# Reading an antibody interface on a bacterial MoaD/ThiS protein

A helical tryptophan was the most distinctive residue of this site on a bacterial MoaD/ThiS family protein, the target of an antibody Fv. All structures and binding changes below came from a computer model assessing predicted interfaces, and none was measured.

Target sequence: MQVNVKLLGWMREFLGDGIAHFDDKDFELAEGHTLGELINTLGFRTETPFMTMQNGDRVVDSVLDTTVIKDGDKIVFVPPLKGG

Starting Fv: VH: QVQLVQSGAEVKKPGASVKVSCKASGYTFTSGLLHWVRQAPGQGLEWMGTISPDDDYENYAQKFQGRVSMTRDTSTSTVYMELSSLRYEDTAVYYCARRSHYYINNTIPRLIQAFAYWGQGTLVTVSS VL: QSVLTQPASVSGSPGQSITISCTGTSSDIGDNDYLSWYQQHPGKAPKLMIYEVSKRPSGVSSRFSGSKSGNTASLTISGLQAEDEADYYCFSARGIFSFVFGGGTKLTVL

Predicted complex (target, then binder):
């Protein structure tokens, strides 16, 4: 299944080399993948708190491991508000 | 090819400030964080801080809070590190550095949480 | 605050294997897999040799290997060569903005 992922701010570094400021990335994932599995695959679960959006809706941290991703989903991860 | 090219050596008096530049090329400048690491003569490596060119996020090591400032110019793909109130012990080589990625099955990126790309270093000498 | 402890120096003869140790806390090493090793020749920037405990960047010789046990990380260099003479630093990323270097080990090839 195809999933569109956007990481904002400093989290964009986890999407790979050469991701432009407003770009997102499409991933091909196996059916039945959860948001928790996606986060673990990209490697930012334990770094800092973040906010997860699925198709414009907030997904709270406690259900990330049980929230299934569907084909065509748009996922956004937002970093905490931390100043320089 | 990712390259980080730094400004030339500086000689400063105690109490002055120094501003070192790091020009990035070979990647999308706003997609990665840049870090500053220094090394005093005969000493080890010391992380000073990080700047995100994307969103003005800055994070400094506690030792340098209040004396260090990091800025960027996206039009020239350049970051700057300014260290003020210089002391003799600030004599060091200053490096800018960046992380990189590996790819699982050539498609899924994983951030290498270490500095894979380094500038050539800038010697700052604090002398009277 | 935290310091990764390395021996000040180690030595070996060409063709031998040597191991450089790096000891820290559970948060630095034991419970953390973002452990790396840098090689630095005089006058040069550090070069990343090992990341994530035991992985090698492209272009780094398989003579370099990494491991950890408990709160001690280890860099092993097999088939020691003259060009391996350098300073070696362990490194721990305890978080996205939390980094610590070891004090460094001078390797001499006799």
């Amino acid at each position: 299944m195809q999933v569109n992922v956007k990481l904002l701010g400093w989290m964009r570094e986890f999407l790979g080399d050469g991701i432009a400021h407003f770009d997102d990335k499409d991933f091909e994932l196996a059916e039945g993948h959860t948001l928790g599995e996606l986060i673990n695959t990209l490697g930012f679960r334990t770094e800092t708190p973040f906010m997860t959006m699925q198709n414009g809706d907030r997904v709270v941290d406690s259900v990330l491991d049980t929230t299934v991703i569907k084909d065509g989903d748009k996922i956004v991860f937002v970093p905490p508000l931390k100043g320089g | 090819q990712v390259q980080l090219v730094q400004s030339g050596a500086e000689v400063k008096k105690p109490g002055a400030s120094v501003k070192v530049s790091c020009k990035a090329s070979g990647y999308t400048f706003t997609s990665g964080l840049l870090h500053w690491v220094r090394q005093a003569p005969g000493q080890g490596l010391e992380w000073m801080g990080t700047i995100s060119p994307d969103d003005d996020y800055e994070n400094y090591a506690q030792k340098f809070q209040g004396r260090v400032s990091m800025t960027r110019d996206t039009s020239t793909s350049t970051v700057y590190m300014e260290l003020s109130s210089l002391r003799y012990e600030d004599t060091a080589v200053y490096y800018c550095a960046r992380r990189s990625h590996y790819y699982i099955n050539n498609t899924i990126p994983r951030l290498i949480q270490a500095f894979a790309y380094w500038g050539q270093g800038t010697l700052v000498t604090v002398s009277s | 605050q935290s310091v990764l402890t390395q021996p000040a120096s180690v030595s070996g003869s060409p063709g031998q294997s040597i191991t450089i140790s790096c000891t820290g806390t559970s948060s630095d090493i034991g419970d953390n897999d973002y452990l790396s090793w840098y090689q630095q020749h005089p006058g040069k920037a550090p070069k990343l040799m090992i990341y994530e405990v035991s992985k090698r960047p492209s272009g780094v010789s398989s003579r370099f290997s990494g491991s950890k046990s408990g709160n001690t990380a280890s860099l092993t260099i097999s088939g020691l060569q003259a060009e391996d003479e350098a300073d070696y630093y362990c490194f721990s990323a305890r978080g996205i903005f939390s980094f610590v270097f070891g004090g460094g080990t001078k390797l001499t090839v006799l």

Numbering runs sequentially along each chain and follows no antibody scheme. The tryptophan, target W10, lay in a helical stretch with R12, E13 and F14, followed by a loop containing G16 and D17. Each step was compared with the current lead, initially the starting Fv.

## 1. Heavy-chain 52 and 99

Heavy-chain S52->A with R99->N ranked far worse, and the model could not place the variant reliably. S52 had only grazed target W10, whereas R99 in CDR-H3 had formed a salt bridge with target E13. Neutral asparagine cannot supply that charge, the likelier source of trouble.

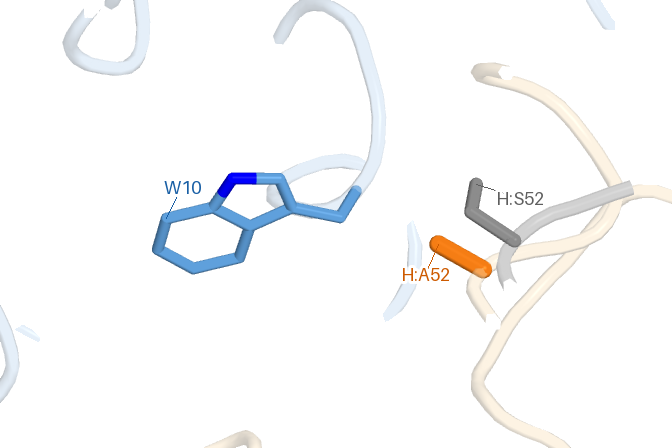
Heavy-chain S52->A near target W10, with the variant laid onto the earlier pose, the old side chain gray, the new one orange and target residues blue. Only one of the repeated predictions is pictured each time, with dashes for its possible hydrogen bonds; some don't hold up in repeat predictions, and the text doesn't count them.

## 2. Heavy-chain 109 and light-chain 95

Heavy-chain P109->I and light-chain G95->R came out behind in the prediction. The CDR-H3 proline had nestled against target L15, G16, F27 and L42; isoleucine kept only L15 and G16. Light-chain R95 merely brushed target T46, E47 and T48, probably offering little compensation.

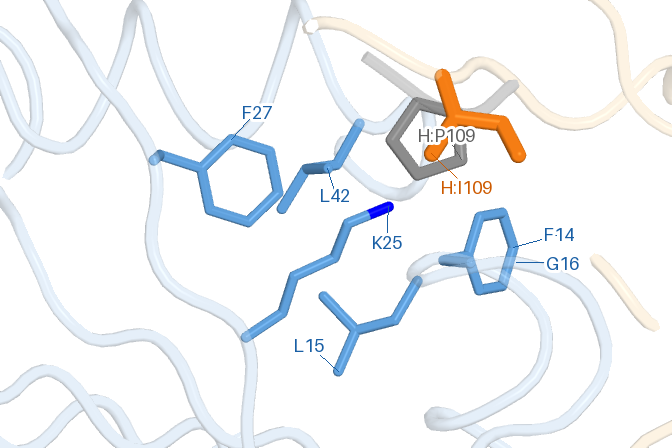
Heavy-chain P109->I beside target L15, G16, F27 and L42.

## 3. Heavy-chain 52, 57 and 110

With heavy-chain S52->L, Y57->L and R110->P, the modelled interaction got much weaker. No dependable pose emerged. Y57 in CDR-H2 had rested against target W10 and K82, and R110 had hydrogen-bonded to the target T41 backbone. Losing the ring, losing the donor or crowding position 52 could each have contributed.

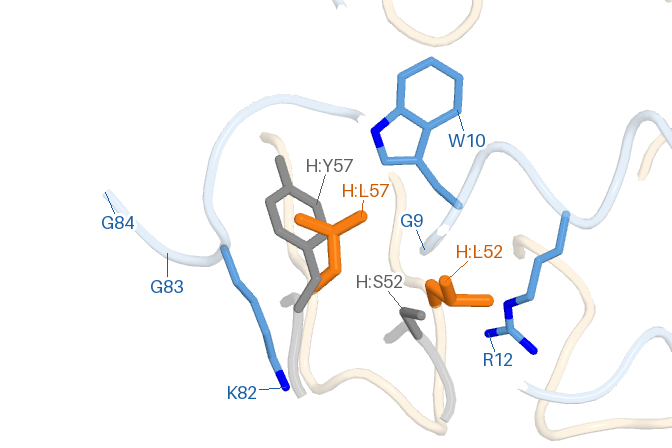
Heavy-chain Y57->L and S52->L near target W10, R12 and K82.

## 4. Heavy-chain 54 and 98

The heavy-chain pair D54->L and R98->Y was inferior by the score. D54 had made a salt bridge with target R12 and a hydrogen bond with H21; leucine simply leaned on R12. Tyrosine likewise gave up the bridge from R98 to target D17. Removing both charge pairs plausibly explained the decline.

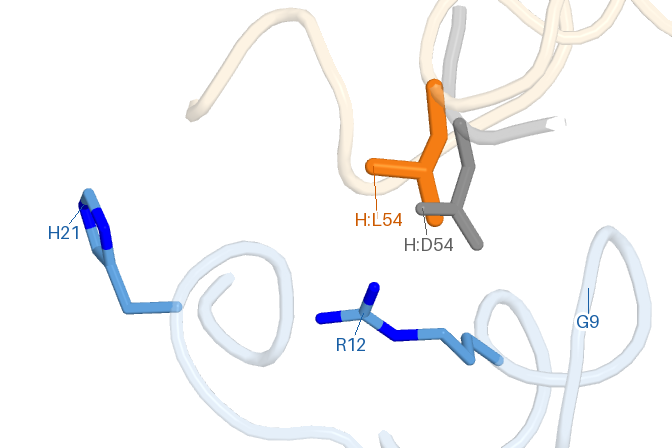
Heavy-chain D54->L beside target R12 and H21.

## 5. Heavy-chain 56 and 109

Heavy-chain D56->Q and P109->V ranked worse. Position 56 made no persistent contact in either form, while valine retained only target L15 from the proline's patch. As with isoleucine, the branched side chain shed contacts without finding new ones, the probable cost.

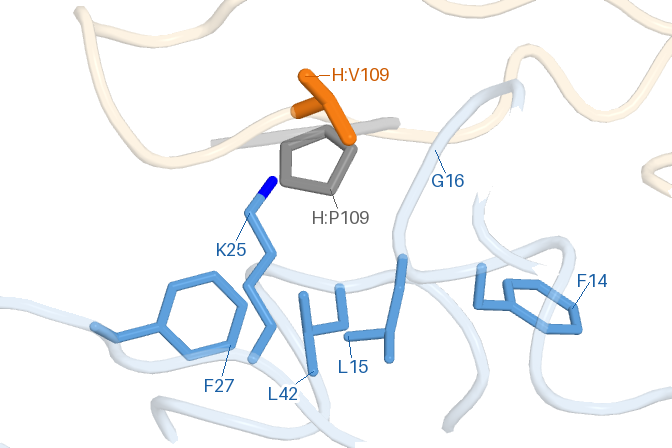
Heavy-chain P109->V near target L15, G16, F27 and L42.

## 6. Heavy-chain 110 and 111

Combining heavy-chain R110->V with L111->Y put the design far behind in the prediction. Its placement was too uncertain to read. Valine lacks a side-chain donor for the target T41 backbone, and tyrosine may have been too large where L111 had fitted against target E13 and F14.

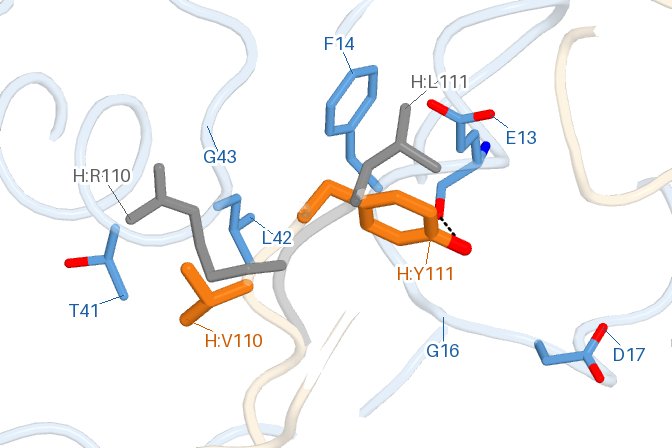
Heavy-chain L111->Y and R110->V near target E13, F14 and T41.

## 7. Heavy-chain 30, 99 and 103

Heavy-chain T30->R, R99->S and Y103->V together ranked far worse, without a trustworthy pose. These positions had bonded to target R12, E13 and the D17 backbone, respectively. A second loss of R99 strengthened the suspicion that E13 needed a positive partner.

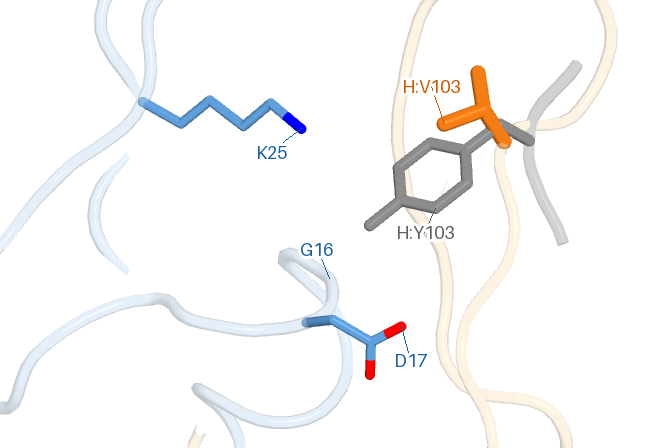
Heavy-chain Y103->V near target G16 and D17, with the variant laid onto the earlier pose.

## 8. Heavy-chain 32 and 110

Heavy-chain G32->F with R110->Q ranked better and became the current lead. In CDR-H1, phenylalanine covered target E13 and D17, where glycine had scarcely reached E13. Glutamine's amide preserved the bond to the target T41 backbone. The added packing may have outweighed the loss of heavy-chain R98's bridge to D17, though neither substitution was tested alone.

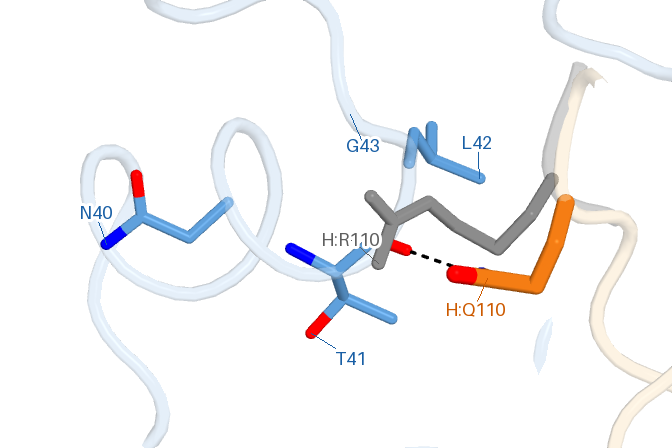
Heavy-chain R110->Q beside target N40, T41 and L42.

## 9. Heavy-chain 99 and 108

The modelled interaction weakened sharply with heavy-chain R99->T and I108->P. Again no pose was convincing. Threonine removed the charge facing target E13, while proline replaced a residue lying against target T41 and might have distorted CDR-H3.

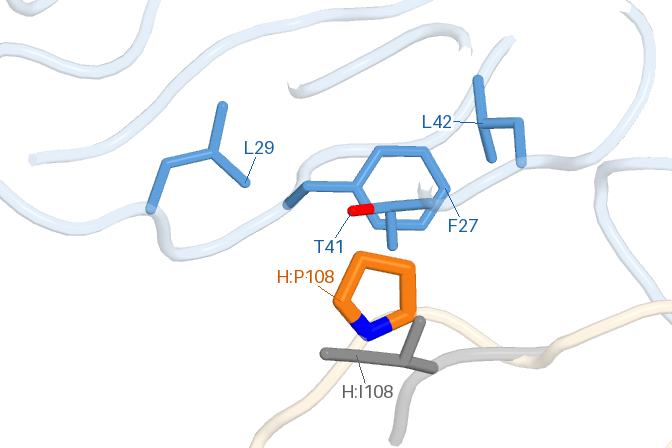
Heavy-chain I108->P near target F27, T41 and L42.

## 10. Light-chain 96

Light-chain I96->N alone was superior by the score and was carried forward. This CDR-L3 isoleucine had touched target W10, F14 and E47. Asparagine left the aromatics, kept the E47 contacts and hydrogen-bonded to the T48 backbone, while light-chain Y34 gained a bond to the target G43 backbone. The loop's exposed backbone apparently suited a small polar partner.

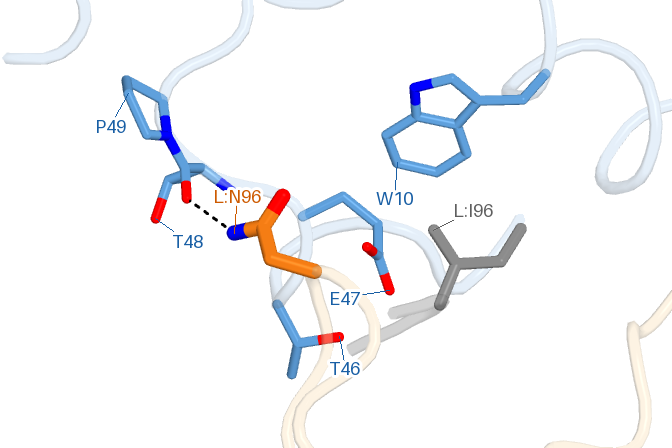
Light-chain I96->N near target W10, E47 and T48, with the old binder laid onto the new pose.

## 11. Heavy-chain 55 and light-chain 96

Heavy-chain D55->E and light-chain N96->R ranked about level with the current lead, which stayed in place. Glutamate exchanged contact with target H21 for G9 and a salt bridge to R12. Arginine lost the target T48 bond but reached W10, P80 and the T46 and P49 backbones. The contacts did not explain why these additions brought no predicted gain.

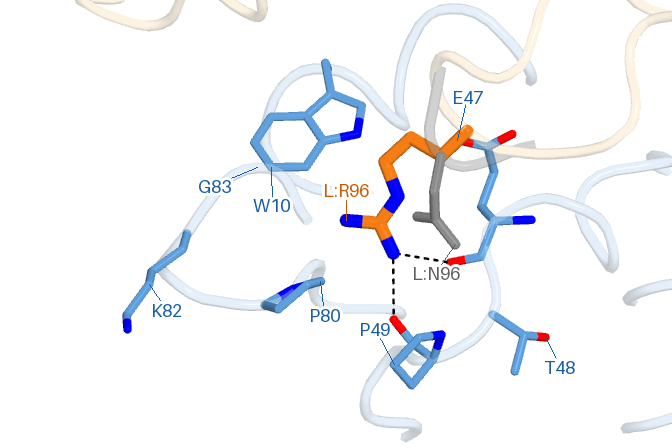
Light-chain N96->R among target W10, E47, P49 and P80.

## 12. Heavy-chain 101 and 108, light-chain 96

Heavy-chain H101->R and I108->T, with light-chain N96->G, came out behind in the prediction. Arginine turned histidine's hydrogen bond with target D17 into a salt bridge. However, threonine loosened the packing on target T41, and glycine lost the T48 bond. Those losses may have outweighed the new charge pair.

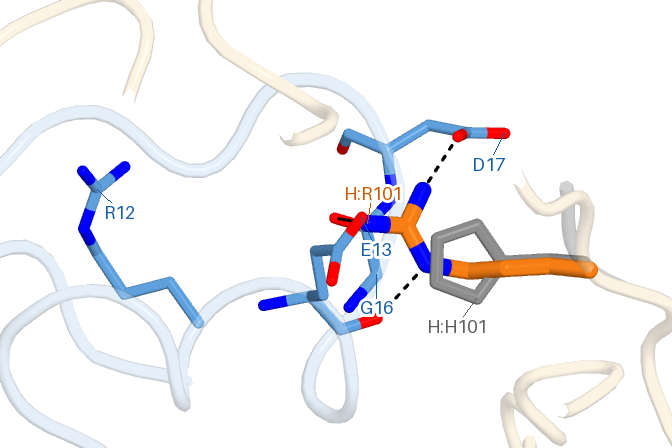
Heavy-chain H101->R beside target E13, G16 and D17.

## 13. Heavy-chain 32 and 101, light-chain 97

Heavy-chain F32->K and H101->Y, plus light-chain F97->N, ranked worse. Lysine traded packing on target E13 and D17 for a G16 backbone bond. Tyrosine lay along target E13, G16 and D17, losing histidine's D17 bond. Both light-chain 97 and heavy-chain L33 lost touch with target W10, so reduced cover of the tryptophan was a plausible cause.

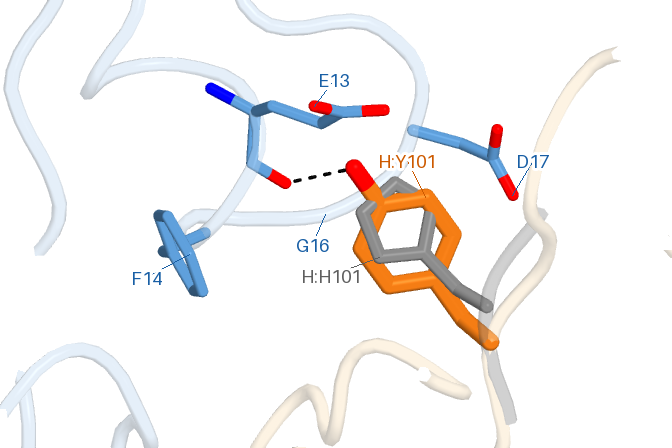
Heavy-chain H101->Y beside target E13, G16 and D17.

## 14. Heavy-chain 56 and 103

Heavy-chain D56->E with Y103->I weakened the modelled interaction. In the current lead, D56 contacted target K82 and Y103 hydrogen-bonded to the D17 backbone. Neither replacement held a lasting contact. Heavy-chain H101 also lost its bond to the target E13 backbone, and new bonds from heavy-chain T28 to D17 seemingly failed to compensate.

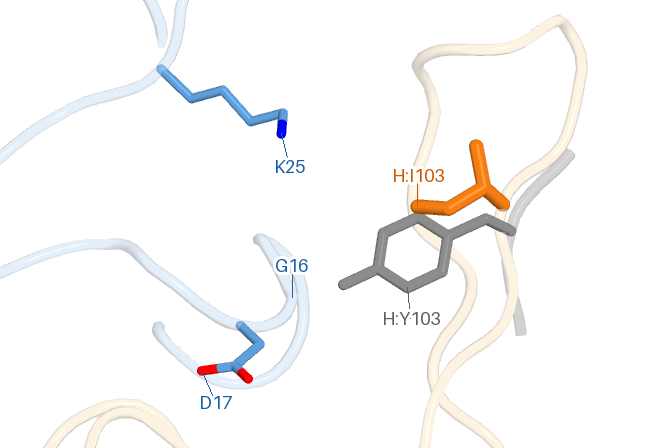
Heavy-chain Y103->I near target G16, D17 and K25.

## 15. Heavy-chain 103 and light-chain 96

Heavy-chain Y103->I paired with light-chain N96->G was inferior by the score. Neither new side chain could hydrogen-bond, and the links to the target D17 and T48 backbones vanished. Heavy-chain H101 again released target E13, suggesting that isoleucine at 103 unsettled its neighbours.

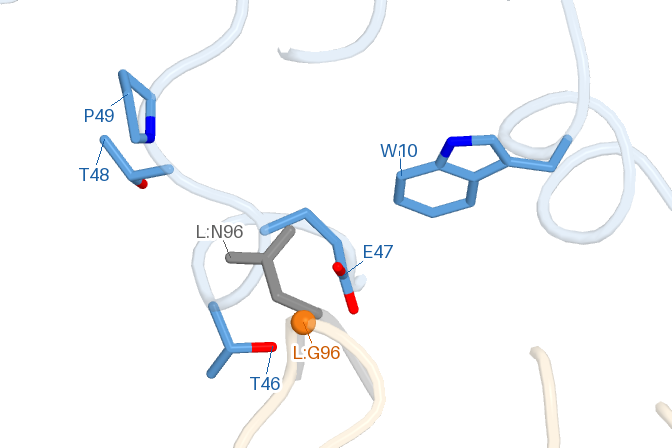
Light-chain N96->G beside target T46, E47 and T48.

## 16. Heavy-chain 101 and 110, light-chain 94

Heavy-chain H101->Y and Q110->R, with light-chain R94->P, came out ahead in the prediction, and all were kept. Tyrosine lay against target G16 and D17, giving up histidine's hydrogen bonds. The restored arginine bonded to the target N40 backbone as well as T41, a possible source of the gain. Light-chain 94 remained marginal, near target T46. H101->Y had also appeared in step 13, so its own contribution was unresolved.

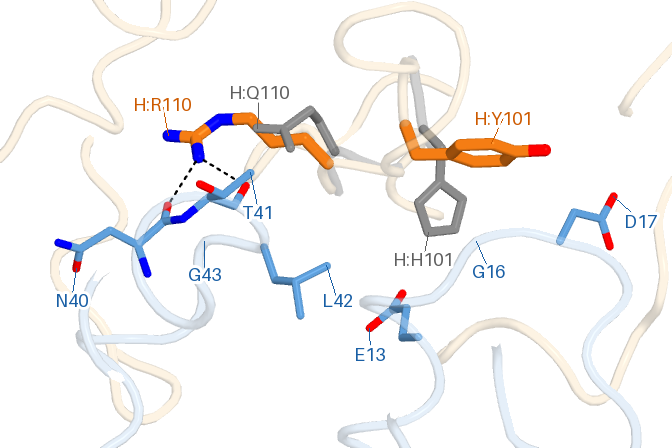
Heavy-chain H101->Y and Q110->R near target G16, D17, N40 and T41.

## 17. Heavy-chain 57 and 109

Heavy-chain Y57->F and P109->E strengthened the modelled interaction and were retained. Phenylalanine kept the ring against target W10. Glutamate abandoned target L15 and F27 for G16, D17 and a salt bridge with K25. Unlike isoleucine and valine, it replaced lost packing with polar bonds, including one to the D17 backbone. These may have offset repulsion from D17's nearby negative charge, although Y57->F could share the credit.

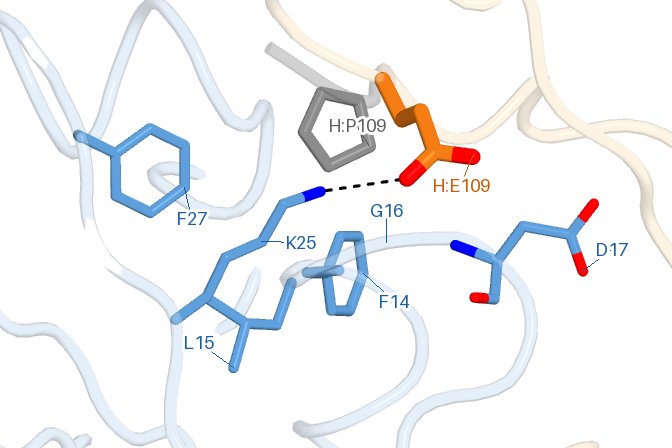
Heavy-chain P109->E near target G16, D17 and K25.

## The resulting design

Step 17 gave the best design overall, which ranked far better than the start and had a confidently predicted interface.

Final Fv: VH: QVQLVQSGAEVKKPGASVKVSCKASGYTFTSFLLHWVRQAPGQGLEWMGTISPDDDFENYAQKFQGRVSMTRDTSTSTVYMELSSLRYEDTAVYYCARRSYYYINNTIERLIQAFAYWGQGTLVTVSS VL: QSVLTQPASVSGSPGQSITISCTGTSSDIGDNDYLSWYQQHPGKAPKLMIYEVSKRPSGVSSRFSGSKSGNTASLTISGLQAEDEADYYCFSAPGNFSFVFGGGTKLTVL

It carried heavy-chain G32->F, Y57->F, H101->Y and P109->E, and light-chain R94->P and I96->N.

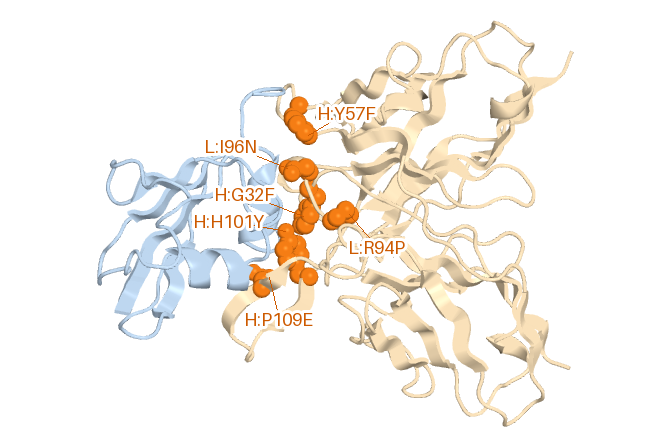
The final complex, with the target pale blue, the binder pale orange and side chains differing from the start as orange spheres.

## What the target wants

The predictions favored hydrophobic cover for target W10, from heavy-chain L33 and F57 and light-chain F97, and for target F14, from heavy-chain L111. Rings at heavy-chain 32 and 101 lay along the target's G16–G18 loop.

They also favored complementary charges: heavy-chain R99 for target E13, D54 for R12 and E109 for K25. Exposed target backbone suited hydrogen-bond donors, with heavy-chain R110 at N40 and T41, and light-chain N96 at T46 and T48.

The predictions argued against neutral replacements for heavy-chain R99, stripping rings from around target W10, and nonpolar residues at heavy-chain 110. Isoleucine or valine at heavy-chain 103 or 109, and glycine at light-chain 96, also appeared only in designs that ranked worse. Only light-chain I96->N was tested alone, so the other preferences remained inferences from combined substitutions.